# Minibinder against a phage head closure protein: swap by swap

The target is the phage head closure protein from Hyphomicrobiales, and the binder is a 68-residue minibinder.

Target sequence: MTAIGDFRHRLALQAADEIEDGAGGVTRSWVTLGQVWSAIEPLSLGDRLSSDKRLGLLTHRILLRHRTDVTLSHRFVLGSRIFSIRAVRDPDERERLLECPLRQQLCVPRSMAR

Starting binder sequence: SLNLTEMYEIMKEKMREIRKEVGDKLPGMPFSEIMQRLMDKAQDFPDLAAREEFREIASNYIEMLLNQ

A model of the two together, with the target as the first chain:
């Protein structure tokens, strides 16, 4: 994993907010909190087959500088690609890095209510 | 220093205050006025970079709100 030490992708970190519509319902909207420099890479076939089944299907992992404010309720976006966060961990327990296994949405939602 | 999630929560708190103050005027209020009111309420930043990060979050939130 030494190749991850070069954080060259800027991903948008987004938070969900539930917004009341005028019809008495609630829609979920996403607000970009900021851009985060990160290393993102697709999982190999072996890694995808050996992933923890409790996390569901994983497609990618991301590495960024350590921080405490990223949760499963956030998501990452790179251009048109949307990544749900399946876990958040400190991979070496040294408070230097944050690793997030991700699932890219395979069917990108059409530009409705997102 | 403040992280992005903390800034977002502060921004939402200040937006609730603005809603209470302006009430039914808010739906017709232009982006620039909402932004000015919000930035006026959120003055306590450690440096200019933090202030600009807050402004960016606020801008994204106001755009989302007005595009409802």

Nobody has measured binding here: both the structures and the effects described below are computed by a structure prediction model.

## 1. Tyr8Phe with Asp40Asn

Variant Tyr8Phe + Asp40Asn is annotated as affinity-enhancing, by prediction, and the gain over the starting design is large. It becomes the reference, meaning the best design so far, which the next variant has to beat.

The starting design has no confidently predicted placement on the target, so there are no trustworthy "before" contacts for either residue. In the variant, the binder's Phe8, on helix 1, sits against the target's Ala15, Ala16, Val31 and Leu33. Asn40, on helix 2, has no lasting contact with the target. A plausible reading is that Phe suits this nonpolar patch better than Tyr because it lacks the polar hydroxyl. The two swaps arrive together, though, so the gain can't be assigned to either one.

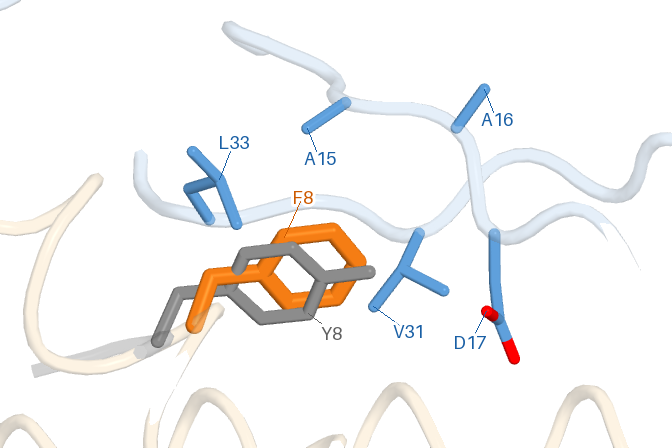
Close-up of Tyr8Phe, with the old side chain in gray, the new one in orange, and target residues Ala15, Ala16, Asp17, Val31 and Leu33 in blue. Each close-up shows one of several predicted models, with close polar atoms joined by dashes; a bond that most other predictions lack is treated as absent in the text.

## 2. Lys12Asn with Asn67Glu

It is Lys12Asn + Asn67Glu that is being evaluated, and the resulting binder is predicted to be a much looser binder of the target than the reference. The reference stays as it is.

In the reference, Lys12 on helix 1 lies against the target's Asp17, while Asn67 on helix 4 has no steady contact. With both swaps in, the model no longer settles on a confident placement, so no new contacts can be read. Asn is shorter than Lys and carries no positive charge to offer the acidic Asp17, which may be part of the problem. Asn67Glu could also contribute, and this variant can't separate them.

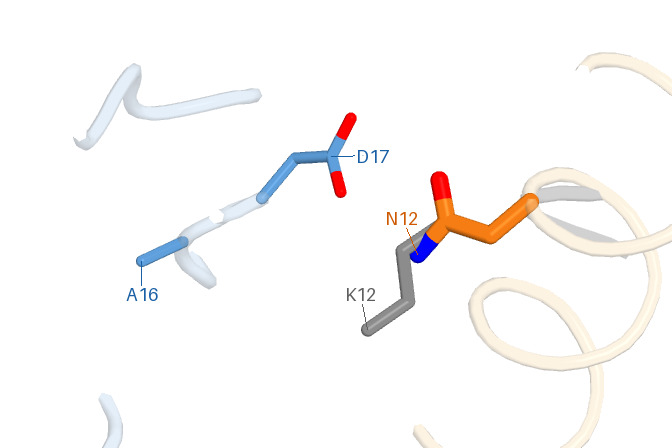
Close-up of Lys12Asn, with the variant laid onto the earlier design's pose, beside target residues Ala16 and Asp17.

## 3. Lys12Asn with Tyr61Leu

For this binder, Lys12Asn + Tyr61Leu is predicted to hinder binding, and by a large margin. Neither swap is kept.

Lys12 again starts out against Asp17. Tyr61, on helix 4, also reaches Asp17, with a hydrogen bond as well as packing, and it packs against the target's Val31 too. In the variant the confident placement is gone. Leu is nonpolar and can't replace the hydrogen bond from the Tyr side chain, so both swaps plausibly weaken the binder's hold around Asp17. How much each one costs remains open.

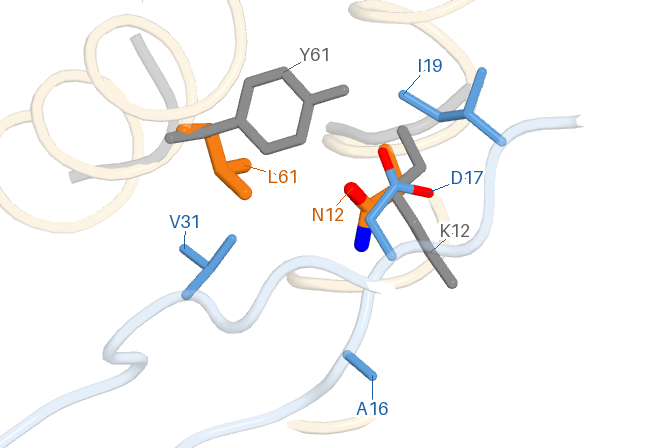
Close-up of Tyr61Leu and Lys12Asn, with the variant laid onto the earlier design's pose, beside target residues Ala16, Asp17, Ile19 and Val31.

## 4. Glu13Arg

Note re Glu13Arg: predicted to leave affinity for the target about as is. The reference keeps its Glu.

Residue 13 is on helix 1, right next to Lys12, but it has no steady contact with the target either as Glu or as Arg. The swap reverses the side chain's charge, yet little changes. That is what one might expect if this side chain points away from the interface.

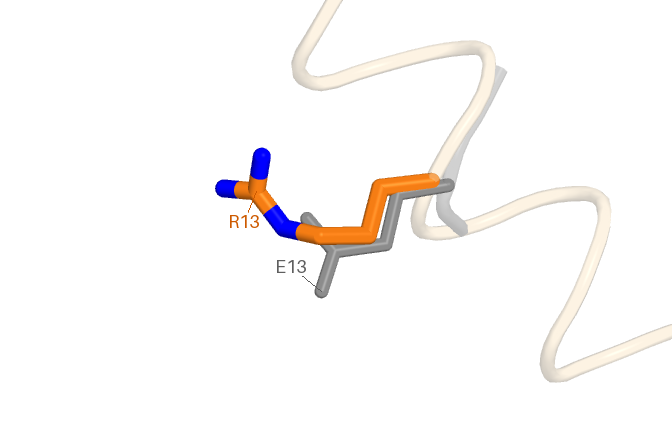
Close-up of Glu13Arg, where no target residue is close enough to be drawn.

## 5. Asp47Glu

Variant Asp47Glu is annotated as affinity-enhancing, again by prediction. The improvement is plain rather than large, and the variant becomes the new reference.

Residue 47 is on helix 3 and has no steady contact with the target before or after the swap. Glu keeps the negative charge of Asp and is one carbon longer. The contacts don't explain the gain. An effect within the binder itself is possible, but nothing here demonstrates it.

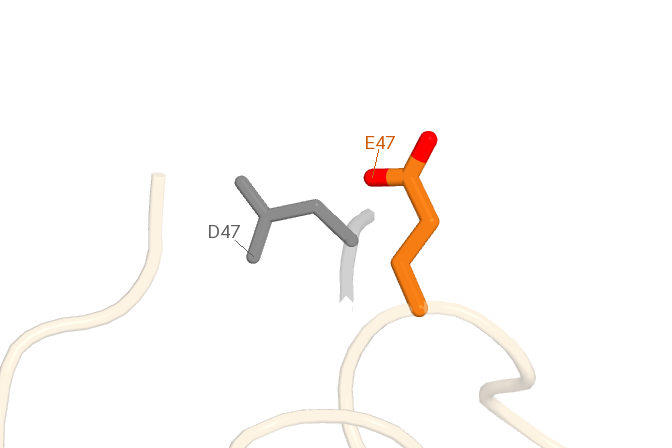
Close-up of Asp47Glu, with the old binder laid onto the new pose and no target residue close enough to be drawn.

## 6. Tyr61His

It is Tyr61His that is being evaluated, and the resulting binder is predicted to be a much looser binder of the target than the reference. Tyr61 stays.

This is the first look at position 61 on its own. Tyr61 hydrogen-bonds to the target's Asp17 and packs against Asp17 and Val31. His61 is modelled making the same set of contacts, so the contact list doesn't account for the drop. It is a useful warning that matching contacts on paper doesn't make two side chains equivalent.

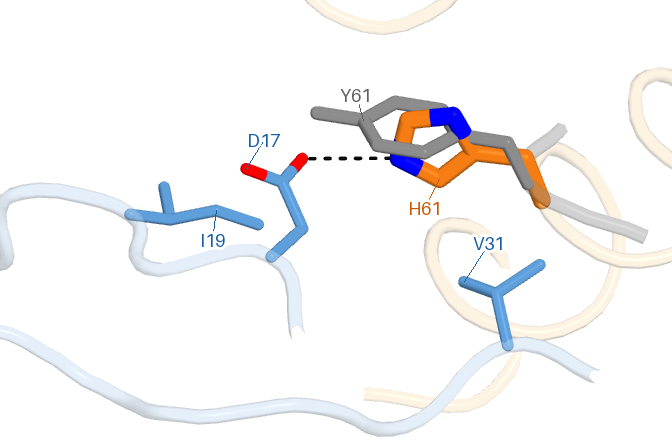
Close-up of Tyr61His beside target residues Asp17, Ile19 and Val31.

## 7. Lys12Tyr

For this binder, Lys12Tyr is predicted to hinder binding, and the loss is large. The reference keeps Lys12.

Here position 12 changes alone. Lys12 packs against the target's Asp17; with Tyr in its place, the model finds no confident placement. Tyr is a big side chain but a neutral one, so bulk doesn't make up for what Lys provides. The likely reason is charge: a positive side chain suits the negative Asp17. The earlier variants carrying Lys12Asn fit that reading, since Asn is neutral too.

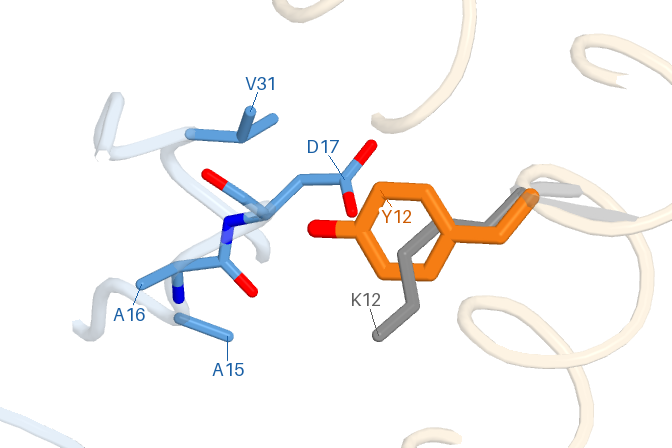
Close-up of Lys12Tyr, with the variant laid onto the earlier design's pose, beside target residues Ala15, Ala16, Asp17 and Val31.

## 8. Arg19Gln

Note re Arg19Gln: predicted to weaken affinity for the target, a plain loss rather than a collapse. Arg19 stays in the reference.

Arg19 lies further along helix 1 and makes only marginal contact with the target's Asp17. Gln19 has no steady contact at all. Gln is polar but uncharged, so the swap probably gives up a favorable attraction between Arg and the acidic Asp17.

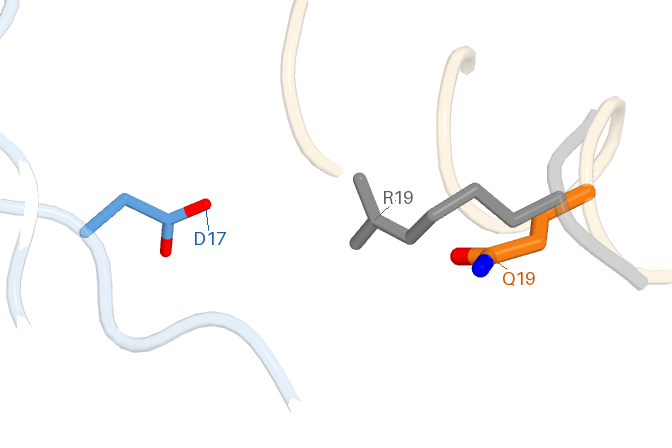
Close-up of Arg19Gln beside target residue Asp17.

## 9. Leu4Phe with Phe8Gly and Leu65Phe

Variant Leu4Phe + Phe8Gly + Leu65Phe is annotated as strongly affinity-lowering, by prediction. None of the three swaps is carried forward.

In the reference, Leu4 on helix 1 packs against the target's Leu33, and its backbone hydrogen-bonds to Asp69. Phe8 covers Ala15, Ala16, Val31 and Leu33. Leu65, on helix 4, only grazes Ile19. After the swaps there is no confident placement to read. Gly has no side chain with which to cover the nonpolar patch, so Phe8Gly is a reasonable suspect, but the triple change doesn't prove it.

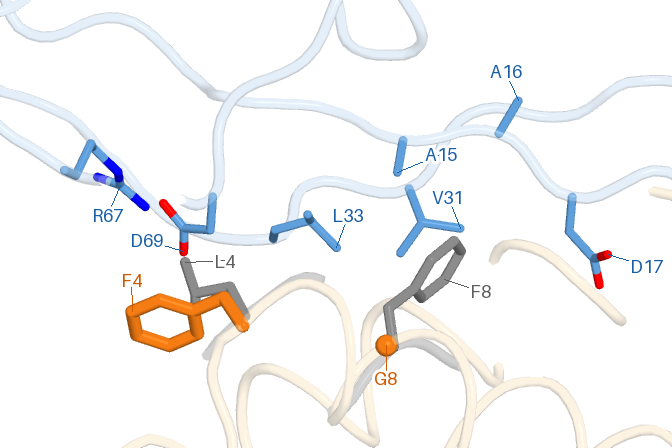
Close-up of Leu4Phe and Phe8Gly, with the variant laid onto the earlier design's pose, beside target residues Ala15, Ala16, Asp17, Val31, Leu33, Arg67 and Asp69.

## 10. Asn3Lys with Phe8Met

It is Asn3Lys + Phe8Met that is being evaluated, and the resulting binder is predicted to be a looser binder of the target than the reference. The reference is unchanged.

Asn3, in the loop before helix 1, packs against the target's Asp69; Lys3 hydrogen-bonds to Thr68 instead. At position 8, Met still packs against Val31 and Leu33 but loses Ala15 and Ala16. Nearby, the Leu4 backbone hydrogen bond to Asp69 and Thr5's hydrogen bond to His74 also disappear. Met is nonpolar but lacks the flat aromatic ring of Phe, which may be why it covers less of the patch. The share owed to Asn3Lys is unknown.

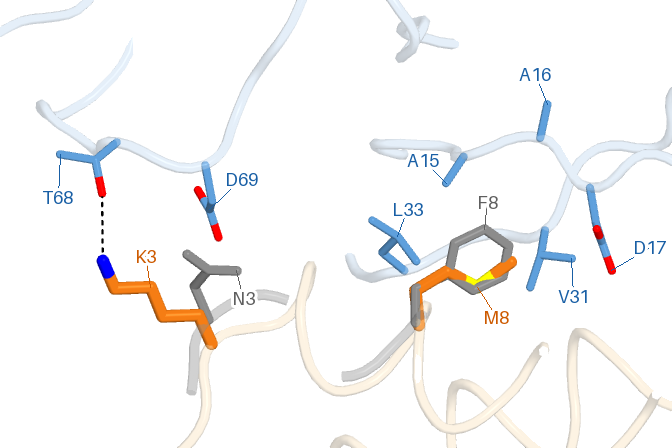
Close-up of Phe8Met and Asn3Lys beside target residues Ala15, Ala16, Asp17, Val31, Leu33, Thr68 and Asp69.

## 11. Glu56Arg with Leu65Met and Gln68Glu

For this binder, Glu56Arg + Leu65Met + Gln68Glu is predicted to hinder binding, to a plain degree. All three positions revert.

Residue 56 on helix 4 has no steady target contact in either form. Leu65 loses its slight touch on Ile19 when it becomes Met. Gln68, in the loop at the end of the chain, hydrogen-bonds to the target's Ser29, whereas Glu68 makes only faint contact with Thr27 and Ser29. The lost hydrogen bond is one candidate cause, but three swaps together leave the blame unassigned.

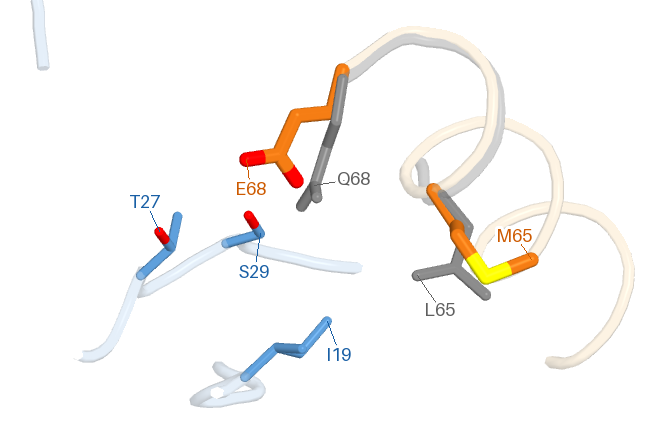
Close-up of Gln68Glu and Leu65Met beside target residues Ile19, Thr27 and Ser29.

## 12. Tyr61Leu with Leu65Gln

Note re Tyr61Leu + Leu65Gln: predicted to weaken affinity for the target by a large margin. The reference holds.

Tyr61 has its hydrogen bond to Asp17 and its packing on Asp17 and Val31, and Leu65 has its light touch on Ile19. With both replaced, no confident placement remains. Leu61 can't form a side-chain hydrogen bond, and Gln65 puts a polar group near a nonpolar Ile. Either could hurt. Tyr61Leu has now appeared in two pairings with the same kind of result, but never alone.

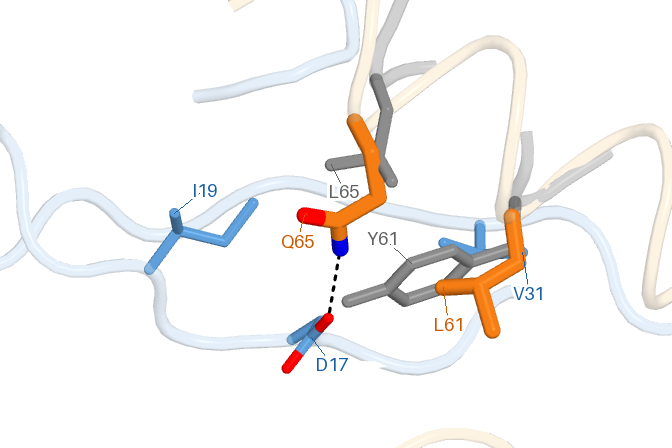
Close-up of Tyr61Leu and Leu65Gln beside target residues Asp17, Ile19 and Val31.

## 13. Tyr61Phe

Variant Tyr61Phe is annotated as affinity-lowering, by prediction, and the loss is plain. Tyr61 remains.

This swap is close to a clean test of the hydroxyl. Phe61 still packs against the target's Asp17 and Val31, but the hydrogen bond to Asp17 is gone. The binder's Arg19 gains a salt bridge with Asp17, and that evidently doesn't compensate. The inference is that the Tyr hydroxyl is useful beside Asp17, in contrast to position 8, where Phe faces a nonpolar patch.

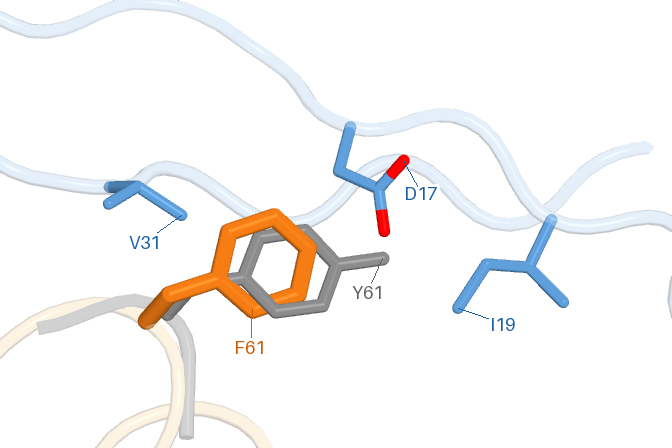
Close-up of Tyr61Phe beside target residues Asp17, Ile19 and Val31.

## 14. Gln68Lys

It is Gln68Lys that is being evaluated, and the resulting binder is predicted to be about as tight a binder of the target as the reference. Gln68 is retained.

Gln68's hydrogen bond to the target's Ser29 is reduced to a faint contact from Lys68, with little consequence. That suggests this hydrogen bond is worth little by itself, which makes its loss a weaker explanation for the earlier triple swap containing Gln68Glu.

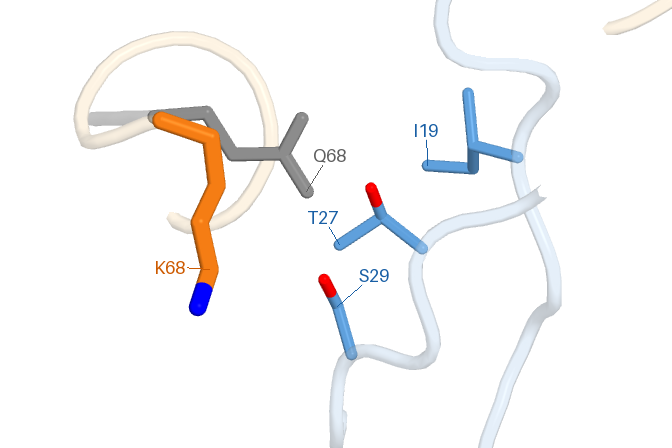
Close-up of Gln68Lys beside target residues Ile19, Thr27 and Ser29.

## 15. Leu4Glu with Val22Ile and Leu66Lys

For this binder, Leu4Glu + Val22Ile + Leu66Lys is predicted to help binding, a plain gain. All three swaps enter the reference.

Leu4 packs against the target's Leu33 and makes a backbone hydrogen bond to Asp69. Glu4 keeps the packing on Leu33, loses that backbone bond and forms a salt bridge with the target's Arg67. Next door, Thr5 now packs against Asp69 and hydrogen-bonds to it through both backbone and side chain. Ile22 on helix 1 and Lys66 on helix 4 have no steady target contact, like the residues they replace. The opposite charges of Glu4 and Arg67 offer a likely reason, though the other two swaps may contribute.

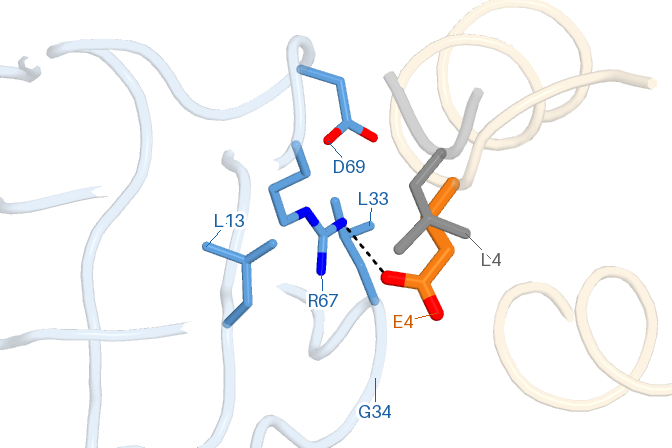
Close-up of Leu4Glu beside target residues Leu13, Leu33, Gly34, Arg67 and Asp69.

## 16. Glu63Asp

Note re Glu63Asp: predicted to leave affinity for the target about as is. Glu63 stays.

Residue 63 is on helix 4 and has no steady contact with the target as either Glu or Asp. The swap keeps the charge and shortens the side chain by one carbon, so a near-neutral result is unsurprising.

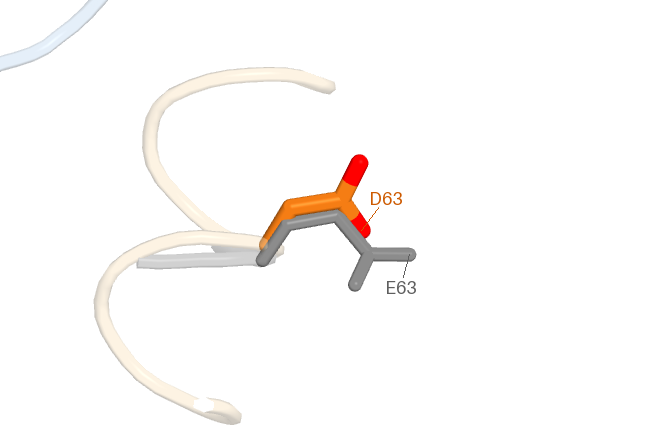
Close-up of Glu63Asp, where no target residue is close enough to be drawn.

## The final design

The best design overall is the one from variant 15. It carries Leu4Glu, Tyr8Phe, Val22Ile, Asp40Asn, Asp47Glu and Leu66Lys, and it is predicted to bind far better than the starting design, with a confidently modelled interface.

Final binder sequence: SLNETEMFEIMKEKMREIRKEIGDKLPGMPFSEIMQRLMNKAQDFPELAAREEFREIASNYIEMLKNQ

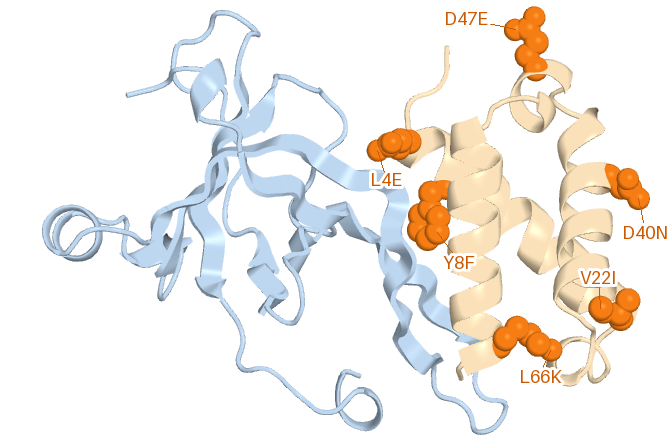
The whole final complex, with the target in pale blue, the binder in pale orange, and the side chains that differ from the start shown as orange spheres.

## What this target wants from a binder

The predictions favor a binder that presents helix 1 and helix 4 to the target, with different chemistry at different points.

Against the nonpolar patch of Ala15, Ala16, Val31 and Leu33, they favor an aromatic, nonpolar side chain: Phe at position 8. Met and Gly both appear in poorer variants, though always with other swaps.

Around the acidic Asp17, they favor positive charge and a hydrogen-bonding aromatic. Lys12 is the clearest case, since replacing it with Tyr alone costs the confident placement. Arg19 helps more modestly. Tyr61 wants both its ring and its hydroxyl: Phe is worse, and His is much worse for reasons the contacts don't show. Neutral replacements at 12 and 19 are best avoided.

Near Arg67 and Asp69, an acidic Glu4 beside Thr5 looks favorable, with the caveat that Glu4 was only tested alongside two other swaps. At the edge of the interface, Gln68 can become Lys at little cost. Leu65 is less certain, because it never changes alone.

Away from the contacts, positions 13 and 63 tolerate the swaps tried. Asp47Glu is the reminder that a residue with no steady target contact can still shift the prediction, and that the reason may stay unknown.